Researcher: The target is pre-mRNA-splicing factor 18 from Cafeteria roenbergensis, possibly just one domain of it. Where does the binder sit?

Modeller: On a mostly helical surface that mixes hydrophobic patches with arginines and lysines. Nothing here is measured: the structures and all effects on binding are computed predictions.

Researcher: The target sequence is: MRLHAEDYKAAPAELVYQFYKRLLKEWELQLADRTRAEASSADGQAATRLFEQTAGFMKPLLDKCKYNVLDETILGHVLQMVLLQLERRYRDAGSHYMSLSIGHAPWPVGVGSFGIHERASRTKIRADNISHIMNDEEQRKFITSLKAMMTFCQKQYPPELTSNMVR

The starting minibinder, two helices joined by a loop, is: GLEEYLRRLQRDYAIFADEVVKARAGLGWVRELRAADPDPGDPLFDEMLDKLQREIDEAQDDMVETAQAIRETEERIRRQ

Modelled complex:
């Protein structure tokens, strides 16, 4: 991948767009480079279906990045995932994926010193995020595809240190 | 007063009960993510499930504590 985060410092949605657009193109070309026997096998057909689904689920996210209308909270997590993948820090990218998919962003230490009532407020914030995801089919689809993209990225650009791998 | 405190406890109890329901739906959601993923053995999925289960357990503990506080507060109001 030949993207440098410094070149996109003022255009985070553009960096996200370019990163996934290039990664999807690499994936497409890898599949196109297979022999006919490989592509027609059961495993080859499954790989093709996975790519087609992933690309389709990514398209609404990428369109929103292109027109700069993606929700800022979502863009923030996806941007961090992109930056960390460019550094091959997939374990750290996984933490942002977790926050995006199930809403586990912690509040600062010290806010919760007032018993049950304060804790209830933090719990409600996490519950509302999960409920929102369950009711947004487009969001469910791109969250699914973002993990598939990271799995592909890690295979193509493995880290030198195992501690940086999700797997 | 006690009546306002009781209303706050009852509200908190409902919030924790709702959290259990939604976190359990989250377990189903993570299982869907894993089933759709090319690498379902990725330990990230187990980490997500473990975190949701801990949140369920914690909310259930909070429900028990809140229910006890509700009963105690109701008793105090009855003695006024």
């Amino acid at each position: 991948m030949r993207l440098h985060a410094e070149d996109y410092k003022a255009a985070p949605a553009e960096l996200v767009y370019q990163f996934y657009k290039r990664l999807l193109k690499e994936w497409e070309l890898q599949l196109a480079d297979r022999t006919r026997a490989e592509a027609s096998s059961a495993d080859g057909q499954a790989a093709t279906r996975l790519f087609e689904q992933t690309a389709g689920f990514m398209k609404p996210l990428l369109d929103k990045c292109k027109y700069n209308v993606l929700d800022e909270t979502i863009l923030g997590h996806v941007l961090q995932m992109v930056l960390l993948q460019l550094e091959r820090r997939y374990r750290d990218a996984g933490s942002h994926y977790m926050s995006l998919s199930i809403g586990h962003a912690p509040w600062p230490v010290g806010v919760g010193s007032f018993g049950i009532h304060e804790r209830a407020s933090r719990t409600k914030i996490r519950a509302d995020n999960i409920s929102h995801i369950m009711n947004d089919e487009e969001q469910r689809k791109f969250i699914t595809s973002l993990k598939a993209m990271m799995t592909f990225c890690q295979k193509q650009y493995p880290p030198e240190l195992t501690s940086n791998m999700v797997r | 007063g006690l009546e306002e405190y009781l209303r706050r406890l009852q509200r908190d109890y409902a919030i924790f009960a709702d959290e259990v329901v939604k976190a359990r739906a989250g377990l189903g959601w993570v299982r869907e993510l894993r089933a759709a993923d090319p690498d379902p053995g990725d330990p990230l999925f187990d980490e997500m499930l473990d975190k949701l289960q801990r949140e369920i357990d914690e909310a259930q503990d909070d429900m028990v504590e809140t229910a006890q506080a509700i009963r105690e507060t109701e008793e105090r109001i009855r003695r006024q």

Mutations are always in the binder, and residue numbers above 80 always belong to the target. The first trial is E19L with A23L, in helix 1. Glu19 rests against target Thr123, while Ala23 has no stable contact. Does binding get worse or better?

Modeller: Better, the prediction says. Leu19 lies against Thr123, Arg126 and Ala127, and Leu23 grazes Arg126 and Ile130. The leucines probably bury more nonpolar surface along this target helix. Both carry forward into the reference, the best design so far, on which each trial builds.

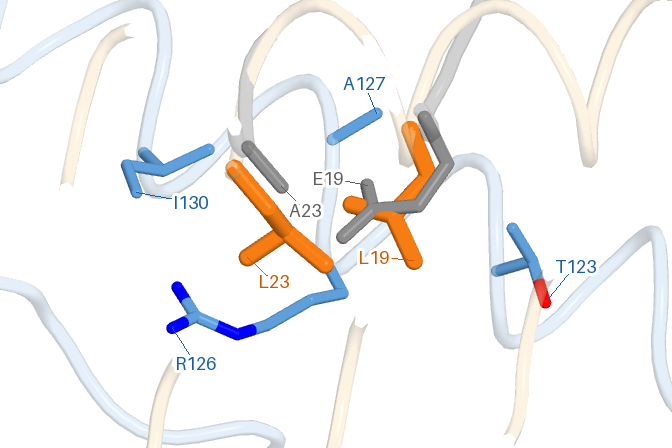
E19L and A23L beside target Thr123, Arg126, Ala127 and Ile130, with old side chains gray, new ones orange and target residues blue. Dashes in these pictures mark polar contacts in a single prediction; the text follows the consensus of the predictions, so the two can differ.

Researcher: In helix 1, Arg8 touches target His117, while Asp12 hydrogen-bonds to it and contacts Ile116 and Ala120. Does R8H with D12R improve binding, or is it a liability?

Modeller: It's a predicted liability. His8 only brushes Gly115, and Arg12 only brushes His117. Losing the short carboxylate's hydrogen bond may be the cost.

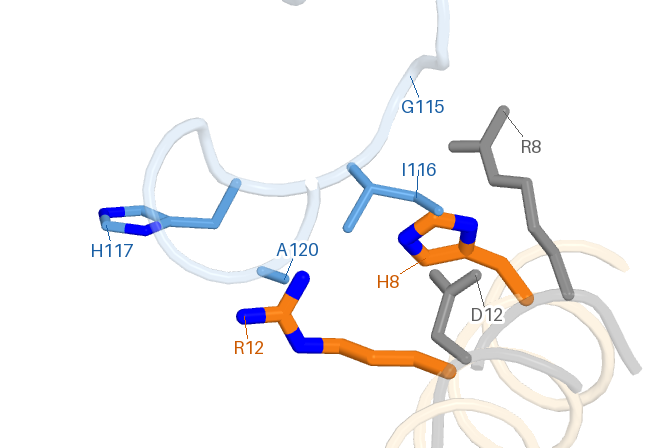
D12R and R8H near target Gly115, Ile116, His117 and Ala120.

Researcher: Leu23 grazes target Arg126 and Ile130, and Val64 in helix 2 has no lasting contact. What affinity change is expected for L23A with V64A?

Modeller: A decrease. Ala23 keeps only a faint touch on Ile130, and Ala64 makes none. Trimming both may weaken packing at the interface edge or within the binder.

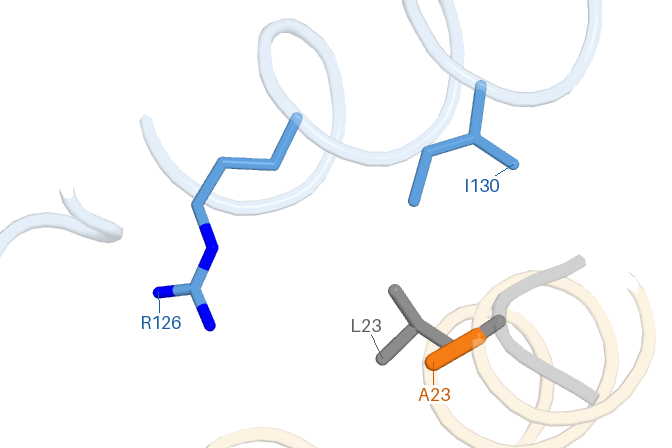
L23A beside target Arg126 and Ile130.

Researcher: Ala25 skims target Met134; in helix 2, Lys51 leans on Met98 and Ile56 has no partner. Is the A25K, K51E, I56V variant a poorer binder than the reference?

Modeller: No, it is predicted to be about equivalent, so the reference stays. Glu51 forms a salt bridge with Arg126, Lys25 skims Ile130, and Val56 stays off the target. Helix 1 loses contacts with Ile116 and His117, perhaps offsetting the gain.

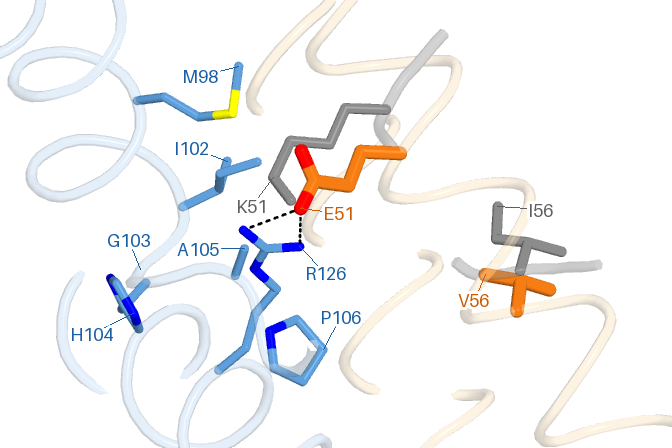
K51E and I56V with target Met98, Ile102 and Arg126.

Researcher: The backbone of loop residue Gly41 hydrogen-bonds to target Arg167. Leu44 nestles against Gly94, Tyr97 and Lys147, and Lys51 against Met98. Do G41D, L44D and K51M improve complementarity?

Modeller: No, predicted binding worsens greatly, and the binder cannot be placed reliably. That leaves no contacts to interpret, though putting a charge in Leu44's largely nonpolar niche is a plausible cause.

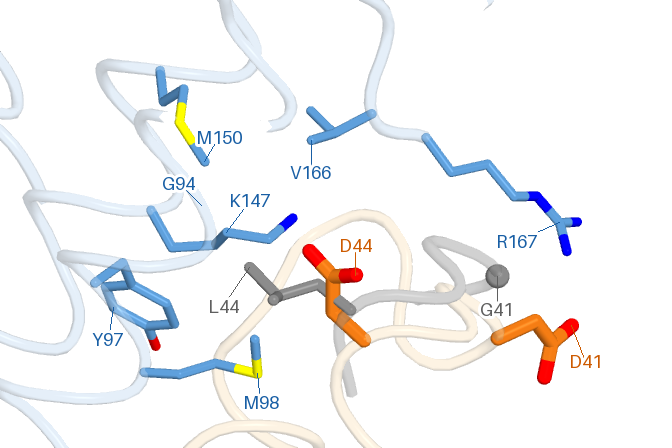
L44D and G41D with target Gly94, Tyr97, Lys147 and Arg167.

Researcher: Loop residue Asp37 forms a salt bridge with target Lys147, as Glu55 in helix 2 does with Arg126. Is binding worse or better with D37T and E55R?

Modeller: Far worse, by prediction. Thr37 hardly reaches Lys147, and Arg55 has no stable contact, probably because Arg126 repels it. A new bridge from binder Asp39 to Lys147 does not compensate.

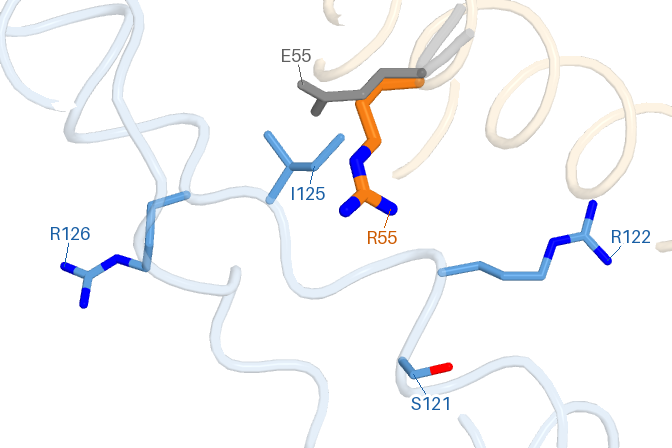
E55R near target Arg122, Ile125 and Arg126.

Researcher: Ile15 sits against target Ala120, Thr123 and Lys124. Glu47 brushes Met98, and Glu65 touches Ile116 and pairs with Arg119. Do I15R, E47K and E65Q help, or are they a liability?

Modeller: They're a liability in the model. Lys47 settles on Met98, but Arg15 loses its hold and Gln65 merely grazes Ile116. Lost hydrophobic packing and the lost salt bridge could both contribute.

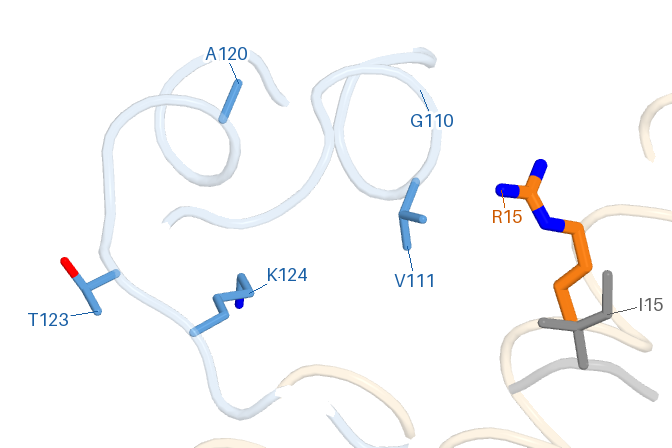
I15R near target Ala120, Thr123 and Lys124.

Researcher: Arg8 lies against target His117, and Leu52 in helix 2 against Ile102. What is the expected affinity change for R8W with L52M?

Modeller: A decrease. Trp8 keeps His117, and Met52 reaches Ile130 as well as Ile102, so their contacts don't explain it. Packing lost elsewhere, including Leu9 against target Ile116, may matter.

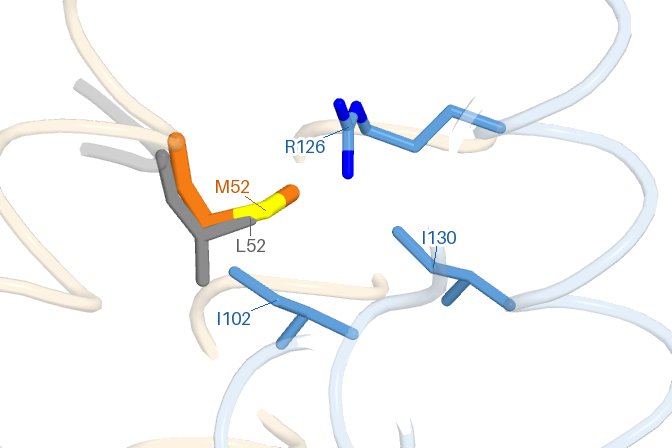
L52M with target Ile102, Arg126 and Ile130.

Researcher: R8H and I15W replace the arginine on target His117 and the isoleucine on Ala120, Thr123 and Lys124. Is this variant a poorer binder than the reference?

Modeller: Yes, it is predicted to be poorer. His8 has no steady partner, and Trp15 keeps Ala120 and Lys124 but loses Thr123. The histidine may be too short, or the indole too bulky.

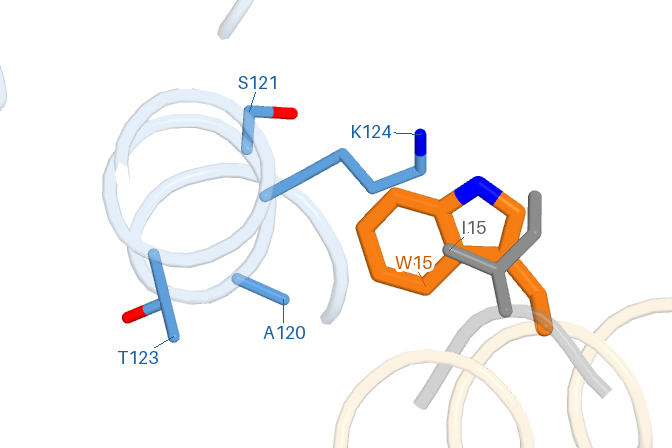
I15W beside target Ala120, Thr123 and Lys124.

Researcher: Phe16 in helix 1 spans target Ile116, Arg119, Ala120 and Thr123, and Phe45 in helix 2 meets Lys147. Do F16M and F45L improve complementarity?

Modeller: No, modelled binding worsens sharply. Leu45 still meets Lys147, but Met16 retains only Ala120. A flexible chain probably cannot cover this patch as the flat ring does.

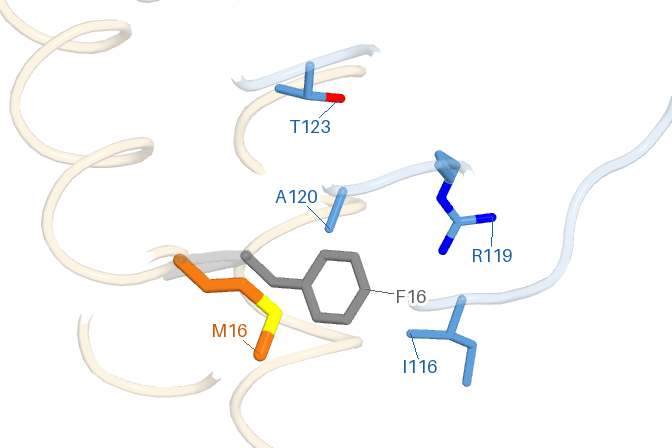
F16M with target Ile116, Arg119, Ala120 and Thr123.

Researcher: Asp12 hydrogen-bonds to target His117, while Glu32 and Glu55 pair with Arg140 and Arg126 respectively. Does binding get worse or better with D12Y, E32S and E55S?

Modeller: Worse is the prediction. Tyr12 touches only Ile116, and neither serine holds the target. Removing acids that face a basic surface is the likely cause, though their shares can't be separated.

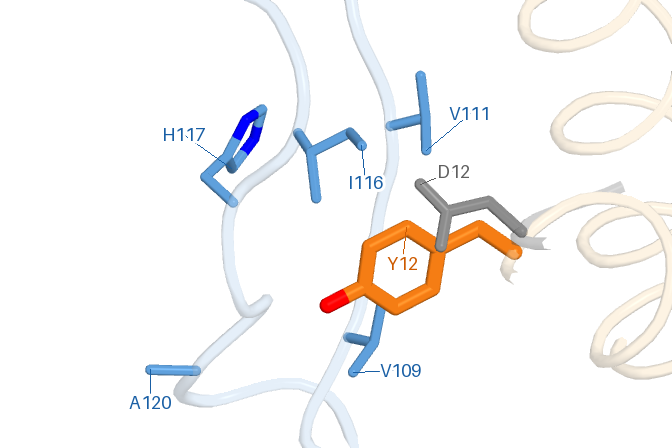
D12Y near target Ile116, His117 and Ala120.

Researcher: Leu9 contacts target Ile116, Leu44 contacts Gly94, Tyr97 and Lys147, and Glu55 pairs with Arg126. Are L9V, L44F and E55R an improvement or a liability?

Modeller: A large predicted liability. Phe44 keeps those neighbours and adds Val166, but the binder shifts, and Val9 and Arg55 lose touch. The larger ring may displace the binder, and charge reversal at 55 is again suspect.

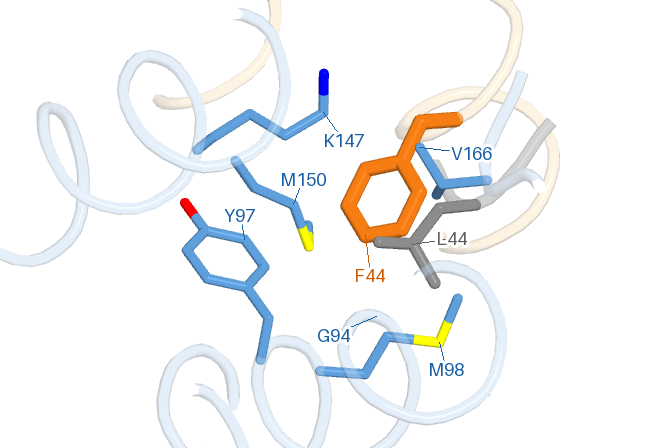
L44F among target Gly94, Tyr97, Lys147 and Val166.

Researcher: Asp12 and Phe16 share the target patch around Ile116 and Ala120, and loop residue Asp39 pairs with Arg167. What affinity change is expected from D12Q, F16W and D39K?

Modeller: A large decrease. Gln12 disengages, Trp16 just skims Ser121, and Lys39 touches Arg167 without a salt bridge. Together with the methionine variant, this suggests that position 16 needs phenylalanine's particular shape, although neither trial isolates it.

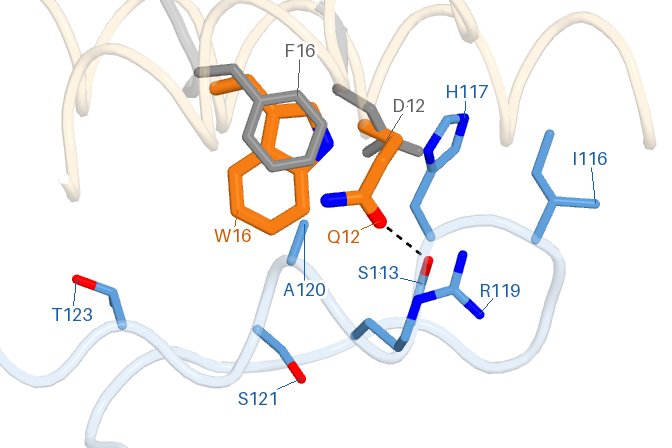
D12Q and F16W with target Ile116, His117, Ala120 and Ser121.

Researcher: In helix 1, Tyr5 and Leu27 have no stable target contact, while Leu33 rests on Ile143 and Thr144. Is the Y5E, L27M, L33I variant a poorer binder than the reference?

Modeller: No, it is predicted to bind better, and it becomes the reference. Glu5 hydrogen-bonds to His117, Ile33 lies against Thr144 and Lys147, and Met27 stays off the target. Binder Asp37 gains a hydrogen bond to Thr151, while Glu32 loses its bridge to Arg140. New hydrogen bonds near both ends of the helix may explain the gain, but no single mutation can be credited.

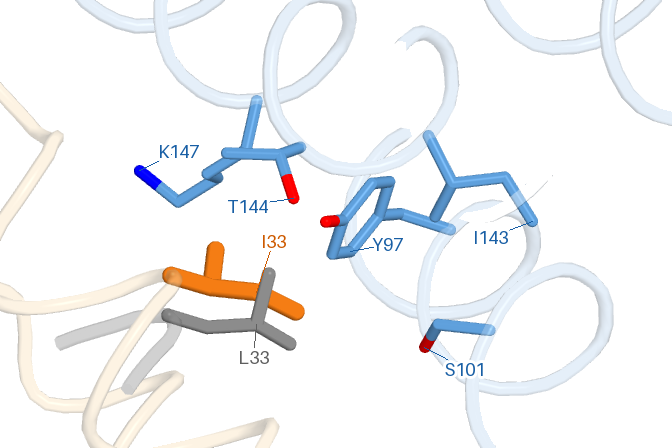
L33I beside target Ile143, Thr144 and Lys147.

Researcher: In helix 2, Leu52 meets target Ile102 and Ala69 brushes Ile116. Do L52F and A69G improve complementarity?

Modeller: No, computed binding is about unchanged, and neither is kept. Gly69 makes no contact, and Phe52 still meets only Ile102, so the ring apparently adds little.

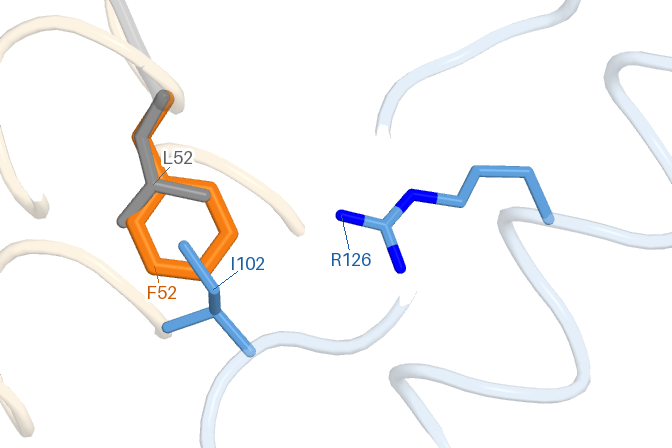
L52F with target Ile102 and Arg126.

Researcher: Lys22 in helix 1 lies along target Ala127, Ile130 and Ser131. Pro38 in the loop fits against target Leu50, Ala148 and Thr151. Is binding worse or better with K22S and P38S?

Modeller: Far worse, as modelled. Ser22 hydrogen-bonds to Ser131, and Ser38 only grazes target Leu50, Thr151 and Lys155. Serine probably offers too little nonpolar surface, and losing proline may also loosen the loop.

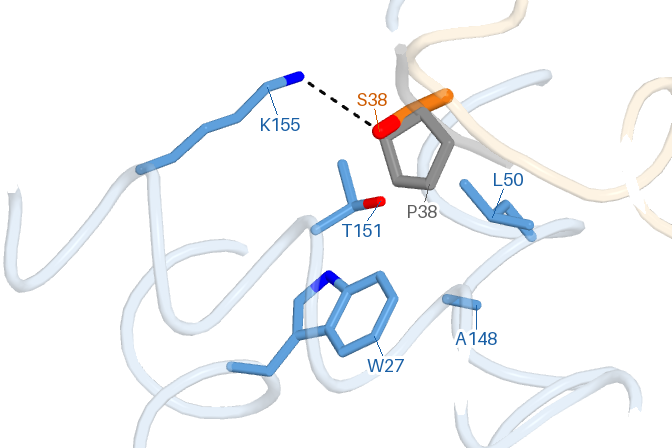
P38S near target Leu50, Ala148, Thr151 and Lys155.

Researcher: Glu5 hydrogen-bonds to target His117, and Glu55 touches Ala105 and pairs with Arg126. Do E5F and E55Y improve binding, or are they a liability?

Modeller: They're a severe predicted liability. Phe5 finds no partner, and Tyr55 rests on Pro106. That packing seemingly cannot replace the hydrogen bond and salt bridge.

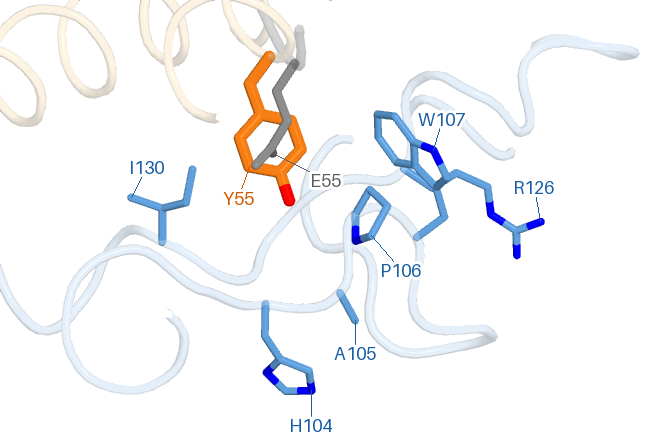
E55Y with target Ala105, Pro106 and Arg126.

Researcher: Which design is best overall?

Modeller: The one carrying Y5E, E19L, A23L, L27M and L33I. It is predicted to bind far better than the start, with a confidently modelled interface.

Its sequence is: GLEEELRRLQRDYAIFADLVVKLRAGMGWVREIRAADPDPGDPLFDEMLDKLQREIDEAQDDMVETAQAIRETEERIRRQ

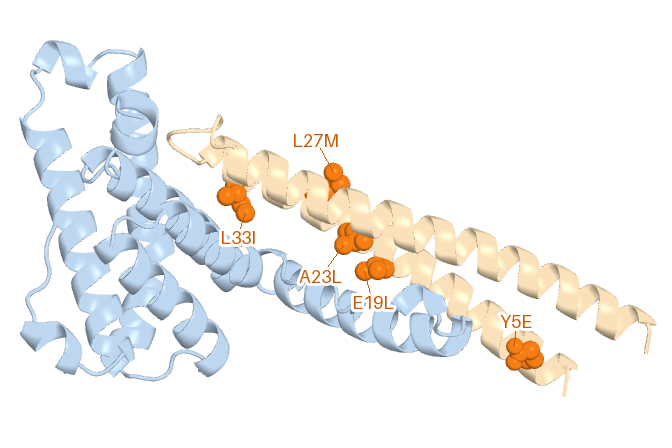
The whole final complex, with the target pale blue, the binder pale orange and side chains that differ from the start as orange spheres.

Researcher: What does this target want from a binder?

Modeller: Every trial combines mutations, so preferences at single positions are inferences. The predictions favor a hydrophobic stripe along helix 1, facing the target from Ile116 to Ile130: branched Ile15, aromatic Phe16, Leu19, Leu23 and the long stem of Lys22. They also favor Pro38 against target Leu50 and Ala148, and a medium-sized aliphatic residue at 44. Binder Trp29 and Met48 pack broadly, around target Met134 and Met98 respectively, but are untested.

Around that packing, the predictions favor acids: Glu5 and Asp12 for target His117, Asp37 for Lys147, Glu55 for Arg126 and Glu65 for Arg119. Binder position 51 appears to tolerate glutamate, and 52 phenylalanine. The predictions argue against replacing the acids at 12 and 55, swapping Phe16 for a slimmer or bulkier side chain, putting charge or a large ring at 15 or 44, and changing Lys22 and Pro38 together to serine.